Nanobody changes against an Arthrobacter HPr protein

The target is an HPr family phosphocarrier protein from an unclassified Arthrobacter.

Target sequence: MYTRKATVAASVGLHARPAAVFVRAVNQTGLPVTLTKDGTAIVDGRSLLEVMSADFRHGTVVEIAVGTCDADEKAIRKAVDHLADLLHTDLTDPS

Starting nanobody, numbered sequentially along the chain: QVQLVESGGGLVQTGGSLRLSCAASGRTSSILAMGWFRQAPGKEREFVSSIDVSDGTTFYANSVKGRFTISRDNAKNTVYLQMNSLKAEDTAVYYCAALVRVLLPNGSTTLEVYWGQGTQVTVSS

Predicted starting complex, target first:
């Protein structure tokens, strides 16, 4: 299973606009992306309510993974790497 | 502001069913999603289920998939959690939550999560 750790760079954490930007990117992948931190429960990255409620603060190391799906391994790796790189930004660009 | 009031909690036997309700009031047109979280004694609050207002997309924690169903009455701004095949580990205080778009004094918007006061669910064997 391919996973990647990334540190939340946004100063406000994954809340409000940064959270909305990140969750939109997750949903654009079409994949069942999951997030975890420090042994906490797995968070569904497609749910903005769930992501904001998990309180991923600035500086938190988040593990990004993809749940069970039929997607190609290269596509999964590409999506996870993209999302990890996105977490290293301030998440202010609504692309 | 948004206010959330939960109801429907109580005592039920293992294998039984309960239906929780959460009524939203106030600026309900600003609600983007509603859902349920629960907290058992000595444990952290955990996600149970949610529903997106715009398209009705639902999410479930793995521990409740196949047993719990979330639904929403659009006309009443009320969400329901149908809980079937209840187990002792489902015993917790259940909190309703809402994701709300809030207008700031400077004219911009932000997102906030509002919480209800909770309703107790006790599953006895």
């Amino acid at each position: 299973m391919y996973t990647r750790k990334a540190t939340v760079a946004a100063s406000v954490g994954l809340h409000a606009r940064p959270a909305a930007v990140f969750v939109r990117a997750v949903n654009q992948t079409g994949l069942p992306v999951t997030l975890t931190k420090d042994g906490t429960a797995i968070v569904d990255g497609r749910s903005l309510l769930e992501v904001m409620s998990a309180d991923f603060r600035h500086g938190t190391v988040v593990e990004i993974a993809v749940g069970t799906c039929d997607a190609d391994e290269k596509a999964i790796r590409k999506a996870v790497d993209h999302l990890a790189d996105l977490l290293h930004t301030d998440l202010t660009d609504p692309s | 502001q948004v206010q959330l009031v939960e109801s429907g909690g109580g005592l039920v036997q293992t294998g039984g069913s309960l239906r929780l309700s959460c009524a939203a009031s106030g600026r309900t047109s600003s609600i983007l999603a509603m859902g349920w979280f629960r907290q058992a004694p000595g444990k952290e609050r955990e996600f149970v289920s949610s529903i997106d207002v715009s398209d009705g997309t639902t999410f479930y924690a793995n521990s409740v998939k196949g047993r719990f169903t979330i639904s929403r009455d659009n006309a009443k701004n009320t969400v329901y959690l149908q809980m079937n095949s209840l187990k002792a580990e489902d015993t917790a205080v259940y909190y309703c939550a809402a994701l709300v778009r809030v207008l700031l004094p400077n004219g911009s918007t932000t997102l906030e999560v509002y919480w209800g006061q909770g309703t107790q669910v006790t599953v006895s064997s």

Every structure and binding effect described here is a computational prediction, not a measurement.

Round 1. M34L leaves predicted affinity flat. The binder's Met34, in CDR1, only grazes Leu49 on a target helix, and leucine does the same. Exchanging one hydrophobic side chain for another of similar size seems to matter little here. The starting design remains the template, the best design so far, on which the next changes are made.

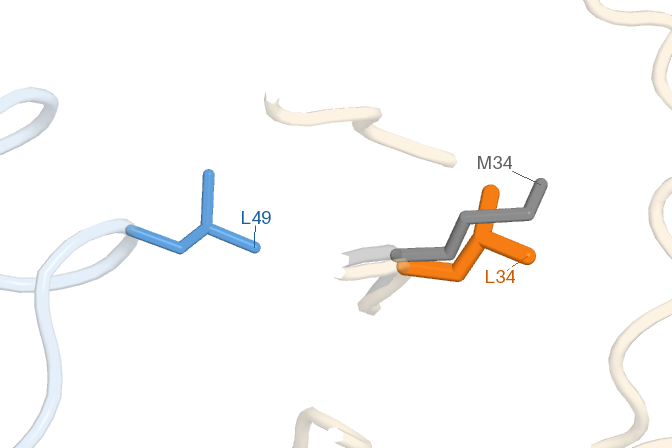
M34L beside target Leu49, with the old side chain in gray, the new one in orange and the target in blue. Here and below, any dashes link polar atoms that lie close in one sampled model; some don't hold up in repeat predictions, and the text doesn't count them.

Round 2. The interface after M34V/F59V/L99I/L111E is predicted to be less stable. The binder adopts a different pose. In CDR2, Phe59 lies against target Asp44, Arg46 and Ser47, whereas Val59 holds no contact; neither does Val34. In CDR3, Ile99 keeps target Leu48 and Leu49 but loses Met52. Glu111 trades leucine's packing on target Ala16 and Met52 for contact with Leu48, including a backbone hydrogen bond. That bond probably cannot repay the lost packing, though no single change can be blamed. The template stays.

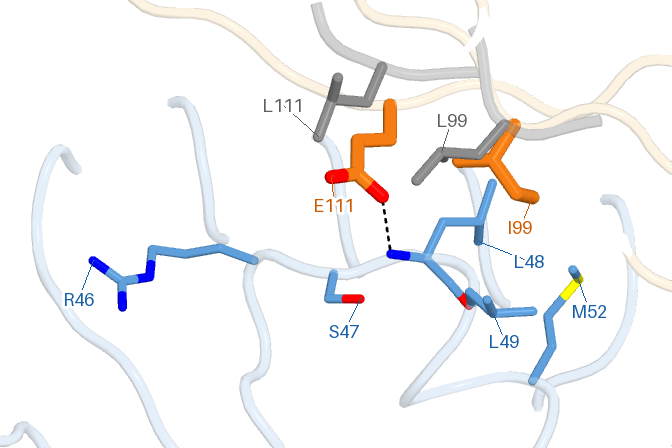
L111E and L99I near target Leu48, Leu49 and Met52, with the old binder laid onto the new pose.

Round 3. S54A/T57R/P105G yields a binder predicted to be tighter. Binder positions 54 and 105 have no steady target contact before or after. Thr57 in CDR2 has none either, but the longer Arg57 hydrogen-bonds to target Asn27 and to the backbone of Arg46. Its reach and hydrogen-bond donors make it the likeliest source of the gain, although this round does not isolate it. The variant becomes the template.

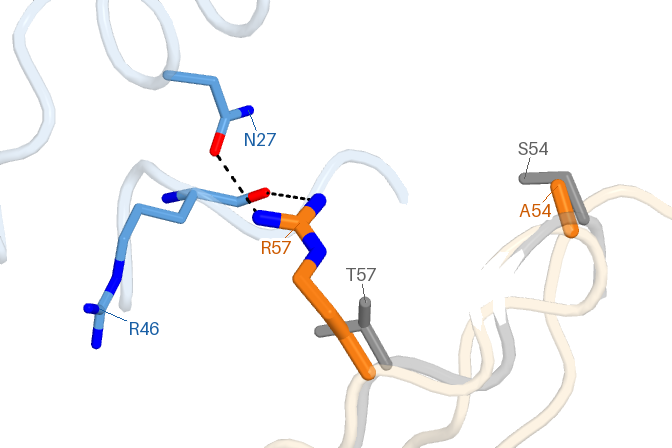
T57R and S54A, shown with target Asn27 and Arg46.

Round 4. Following F59Y/T110I/L111F, the target is expected to be bound far worse than by the template. Tyr59 keeps phenylalanine's partners, while Ile110 loses threonine's light touch on target Ala16. Phe111 retains target Met52 but exchanges Ala16 for Ala20 and Leu48. Elsewhere, the binder's Arg57 loses its bond to the Arg46 backbone. The added bulk may shift the binder enough to disturb that bond. The changes are dropped.

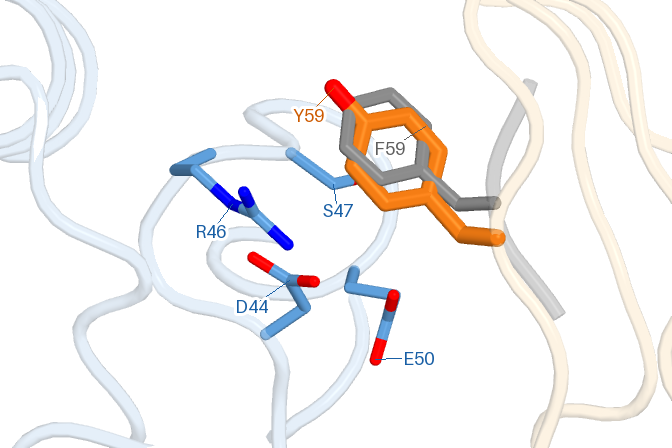
F59Y among target Asp44, Arg46, Ser47 and Glu50.

Round 5. If A97I is introduced, binding is predicted to weaken sharply. The binder's Ala97, at the base of CDR3, just brushes target Leu49; with isoleucine, the complex cannot be modelled reliably. The likely reading is that there is little room here, and a larger side chain crowds either Leu49 or the binder's own neighbouring residues. Alanine stays.

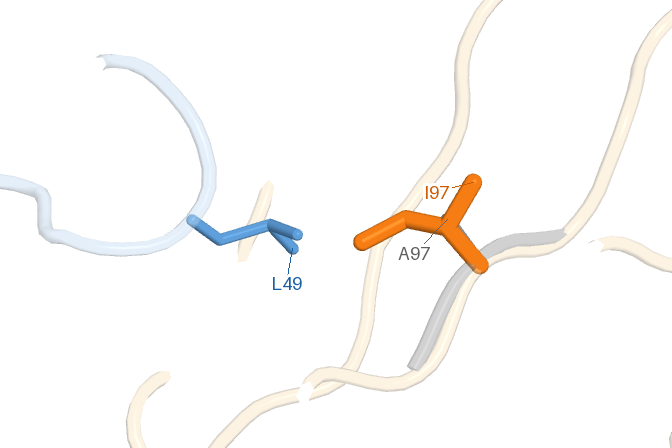
A97I beside target Leu49, with the variant laid onto the template's pose.

Round 6. The computed effect of L99Q/L111I/V113S is strongly unfavorable for binding. In the template, Leu99 rests on target Leu48, Leu49 and Met52, Leu111 on Ala16 and Met52, and Val113 on Leu49. The variant has no dependable pose. Glutamine and serine put polar groups against a hydrophobic patch, which plausibly undermines the CDR3 contact, and the reshaping at 111 may contribute. Nothing is carried forward.

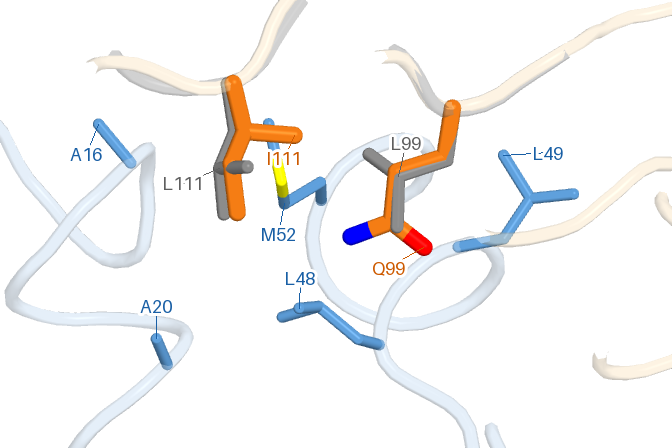
L99Q and L111I near target Ala16, Leu48, Leu49 and Met52, with the variant laid onto the template's pose.

Round 7. M34R/L99I/L111M/E112R sends predicted affinity far down. No convincing complex emerges. The binder's Met34 and Glu112 only skim target Leu49 and Met52, respectively, so the arginines would bring positive charge to the edge of the hydrophobic patch. Arg34 might also disturb the nanobody's core. With both CDR3 leucines replaced as well, the causes cannot be separated. The template is unchanged.

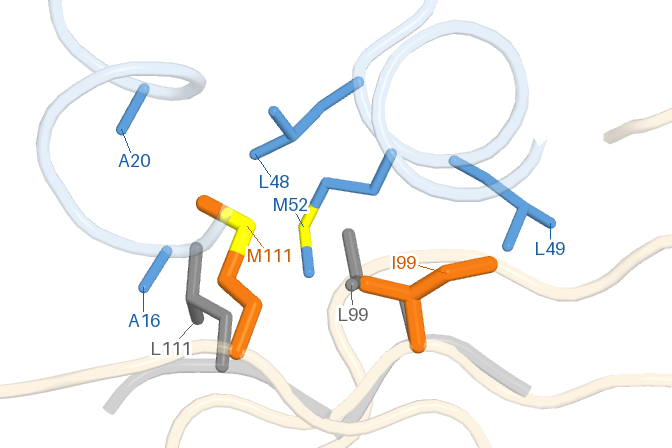
L111M and L99I near target Ala16, Leu48, Leu49 and Met52, with the variant laid onto the template's pose.

Round 8. With R57T, the modelled interface is much less stable. Returning to threonine removes the hydrogen bonds to target Asn27 and the Arg46 backbone. The binder's Trp115 gains packing on target Ser53, while its Ala33 loses Leu49. Because Ala54 and Gly105 are still present, this reversal isolates Arg57 and supports it as the main contributor in round 3. Arginine is kept.

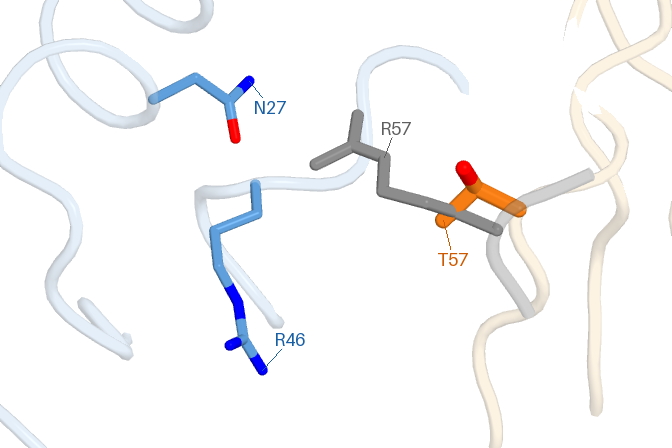
R57T, shown with target Asn27 and Arg46.

Round 9. R101T, applied to the template, gives tighter predicted binding. Neither arginine nor threonine at this CDR3 position touches the target steadily, so the contacts do not explain the gain. An effect on loop shape or overall charge is possible but untested. Thr101 joins the template.

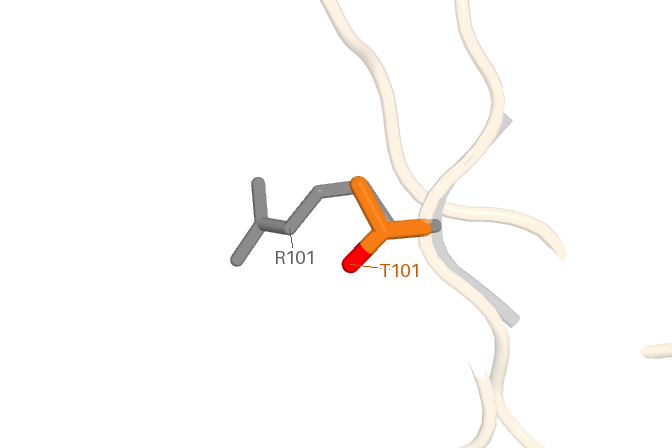
R101T in the binder, with no target residue close enough to be drawn.

Round 10. Following V113I, the target is expected to be bound about as well as by the template. The binder's Val113 sits against target Leu49 and Met52, and isoleucine extends that contact to Ser53. The site appears to accept either branched hydrophobic residue, with no clear reward for the extra reach. Valine stays in the template.

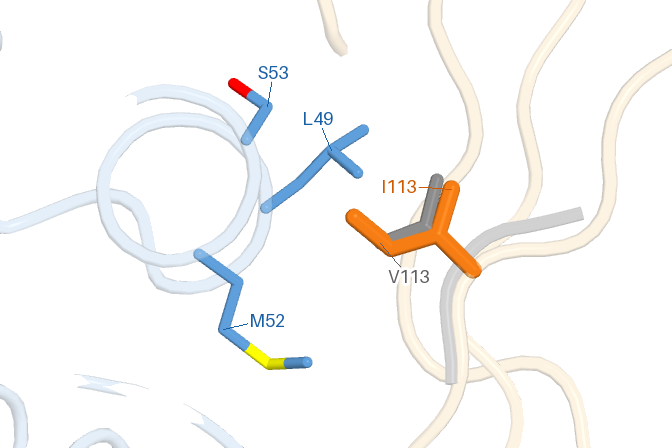
V113I against target Leu49, Met52 and Ser53.

Round 11. If S50E/F59L/L99F/L111M is introduced, predicted binding weakens greatly. The variant cannot be placed on the target with confidence. The binder's Ser50 lies lightly against target Ser47 and Leu49, where glutamate may be too large and costly to bury. The other changes remove the ring from the target's Asp44–Ser47 loop and reshape both side chains that pack on Met52 from positions 99 and 111. Any of these could contribute, and all are discarded.

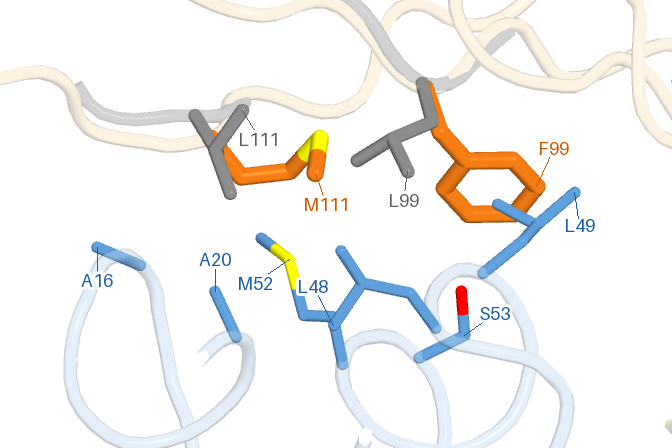
L111M and L99F near target Ala16, Leu48, Leu49 and Met52, with the variant laid onto the template's pose.

Round 12. D55N has a strongly unfavorable predicted effect on binding. Asp55 in the binder's CDR2 has no steady target contact, yet the similarly sized asparagine leaves no reliable pose. The contacts offer no explanation. The negative charge might help organize the loop that carries Arg57, but that is conjecture. Aspartate is retained.

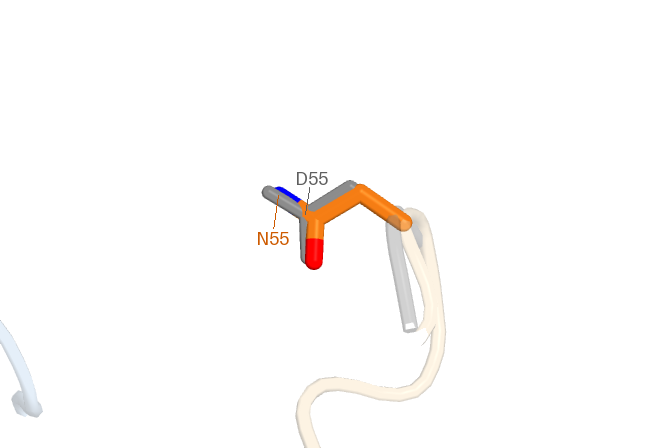
D55N, with the variant laid onto the template's pose and no target residue close enough to be drawn.

Round 13. G35L/R57Q/F59Y takes computed affinity steeply down. The binder settles into another pose. Gly35 in CDR1 scarcely meets target Leu49, whereas Leu35 presses on Leu49 and Met52. Tyr59 moves from the target's Asp44–Ser47 loop to Leu49, Glu50 and Ser53, and Gln57 makes none of arginine's hydrogen bonds. Leucine may fill space that Leu49 needs, while losing Arg57 is already predicted to be costly by itself. The template stands.

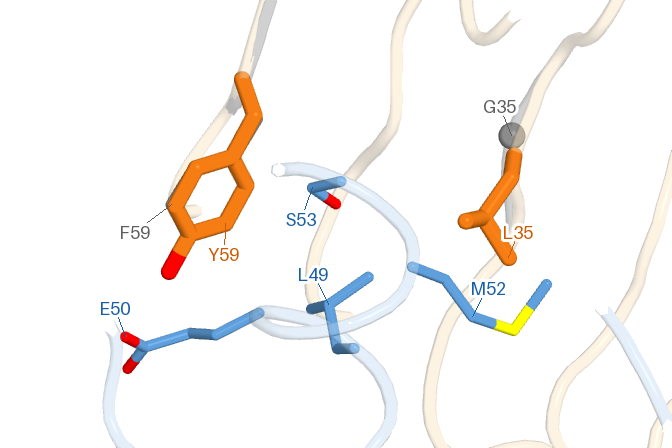
F59Y and G35L near target Leu49, Glu50, Met52 and Ser53, with the old binder laid onto the new pose.

Round 14. The interface after A97F/L99R/L111D is expected to be far less stable. No trustworthy pose is found. Arg99 and Asp111 put charges where the binder's leucines cover target Ala16, Leu48, Leu49 and Met52, none of which offers a countercharge. Phe97 adds bulk where isoleucine alone fared badly. Both buried charge and crowding are plausible causes, and the changes are set aside.

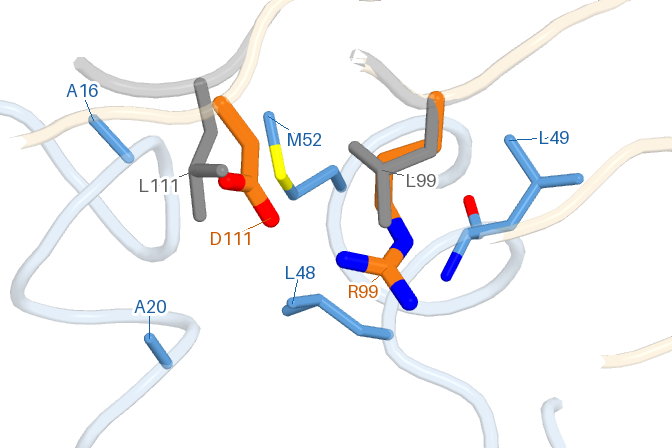
L99R and L111D near target Ala16, Leu48, Leu49 and Met52, with the variant laid onto the template's pose.

Round 15. F59Y/A97L/L111E yields a much looser binder in the prediction. The pose changes, with Tyr59 leaving the target's Asp44–Ser47 loop for Leu49 and Ser53. Leu97 grazes target Met52 instead of Leu49, and Glu111 rests on Leu48 instead of Ala16 and Met52. The result fits a need for a small residue at 97 and a hydrophobic one at 111, without isolating either. The template is kept.

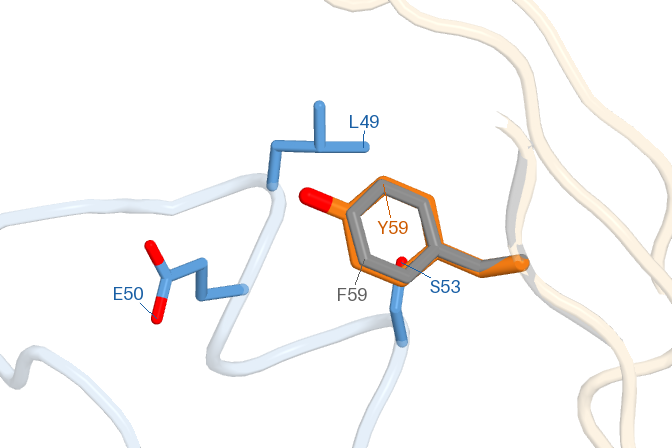
F59Y near target Leu49, Glu50 and Ser53, with the old binder laid onto the new pose.

Round 16. Following T110W, the target is predicted to be bound far worse than by the template. Thr110 in CDR3 makes only slight contact with target Ala16, and tryptophan packs against it more fully. That added contact does not explain the loss; the large ring may strain the loop next to the binder's Leu111. Threonine stays.

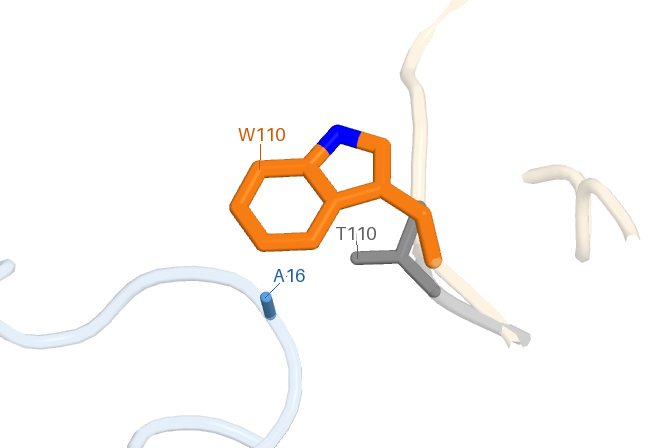
T110W beside target Ala16.

Round 17. If D52E/G105P/N106D/V113I is introduced, binding is expected to improve. In CDR2, Asp52 has no steady contact, while the longer Glu52 just reaches target Arg46 and Ser47. Ile113 again adds target Ser53 to Leu49 and Met52. Positions 105 and 106 remain out of steady contact, and the binder's Ala33 loses its packing on Leu49. Glu52 may benefit from the positive charge of Arg46, though no salt bridge is modelled. V113I alone was neutral, so the gain probably involves the other changes or their combination. This becomes the template.

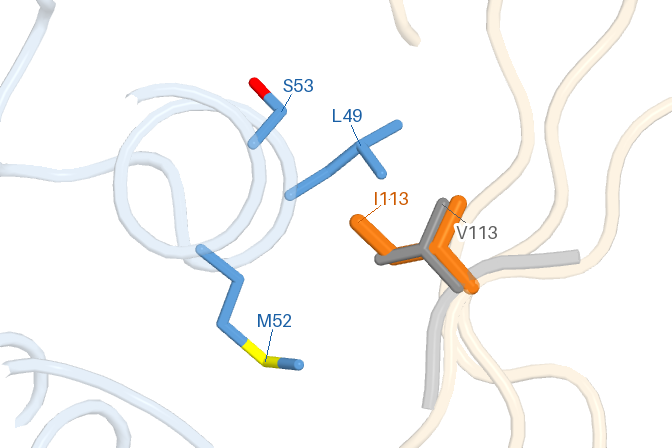
V113I, shown with target Leu49, Met52 and Ser53.

Round 18. The predicted effect of S29F/L32I/P105G is neutral for binding. In CDR1, position 29 stays clear of the target, and Ile32 gains only a faint contact with target Leu48. Neither proline nor glycine at binder position 105 engages the target. These sites seem peripheral to the interface, and the template is unchanged.

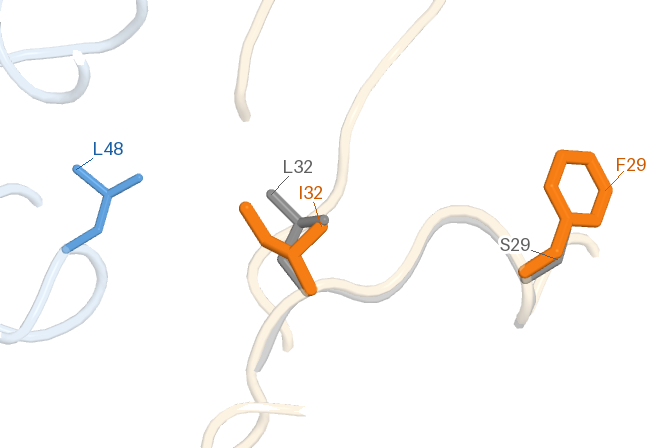
L32I and S29F, shown with target Leu48.

Round 19. F59K brings predicted affinity sharply down. Lysine forms salt bridges with target Asp44 and Glu50 and still lies against Asp44, but gives up the ring's packing on Arg46 and Ser47. The binder's Arg57 loses its hydrogen bonds, and its Leu111 loses target Ala16. New contacts with target Ser53, a backbone hydrogen bond from binder Arg45 and packing from Trp115, do not compensate. The phenyl ring probably helps seat the binder in a way that charge pairing cannot. Phe59 is kept.

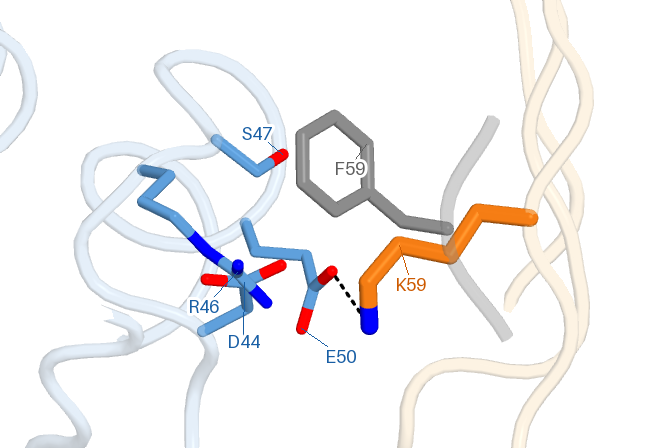
F59K among target Asp44, Arg46, Ser47 and Glu50.

The best design is the one from round 17. It carries D52E/S54A/T57R/R101T/N106D/V113I relative to the start, has a confidently modelled interface, and is predicted to bind far better than the starting nanobody.

Final sequence: QVQLVESGGGLVQTGGSLRLSCAASGRTSSILAMGWFRQAPGKEREFVSSIEVADGRTFYANSVKGRFTISRDNAKNTVYLQMNSLKAEDTAVYYCAALVTVLLPDGSTTLEIYWGQGTQVTVSS

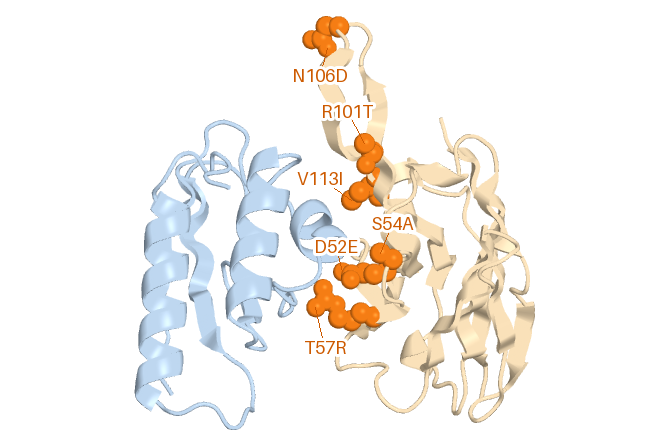
The final complex, with the target in pale blue, the binder in pale orange and the side chains that differ from the start as orange spheres.

The predictions favor a binder that covers the target's helical Leu48, Leu49 and Met52, along with nearby Ala16, with medium-sized aliphatic side chains. In this nanobody, that means leucine at 99 and 111 and valine or isoleucine at 113, although the leucines were only ever replaced alongside other changes. Framework Phe37 packs on target Leu49 and Ser53, and framework Phe47 on Glu50; neither was varied.

Beside that patch, the predictions favor a phenyl ring at binder position 59 against the target's Asp44–Ser47 loop, and arginine at 57 to reach Asn27 and the Arg46 backbone. They also favor Asp55 and Thr101, for reasons the contacts do not reveal.

The predictions argue against polar or charged residues on the hydrophobic patch, bulk at binder positions 97 and 110 and possibly 35, and trading the ring at 59 for salt bridges. New contacts appear to be worth little to this target when they displace the existing packing or the hydrogen bonds of Arg57.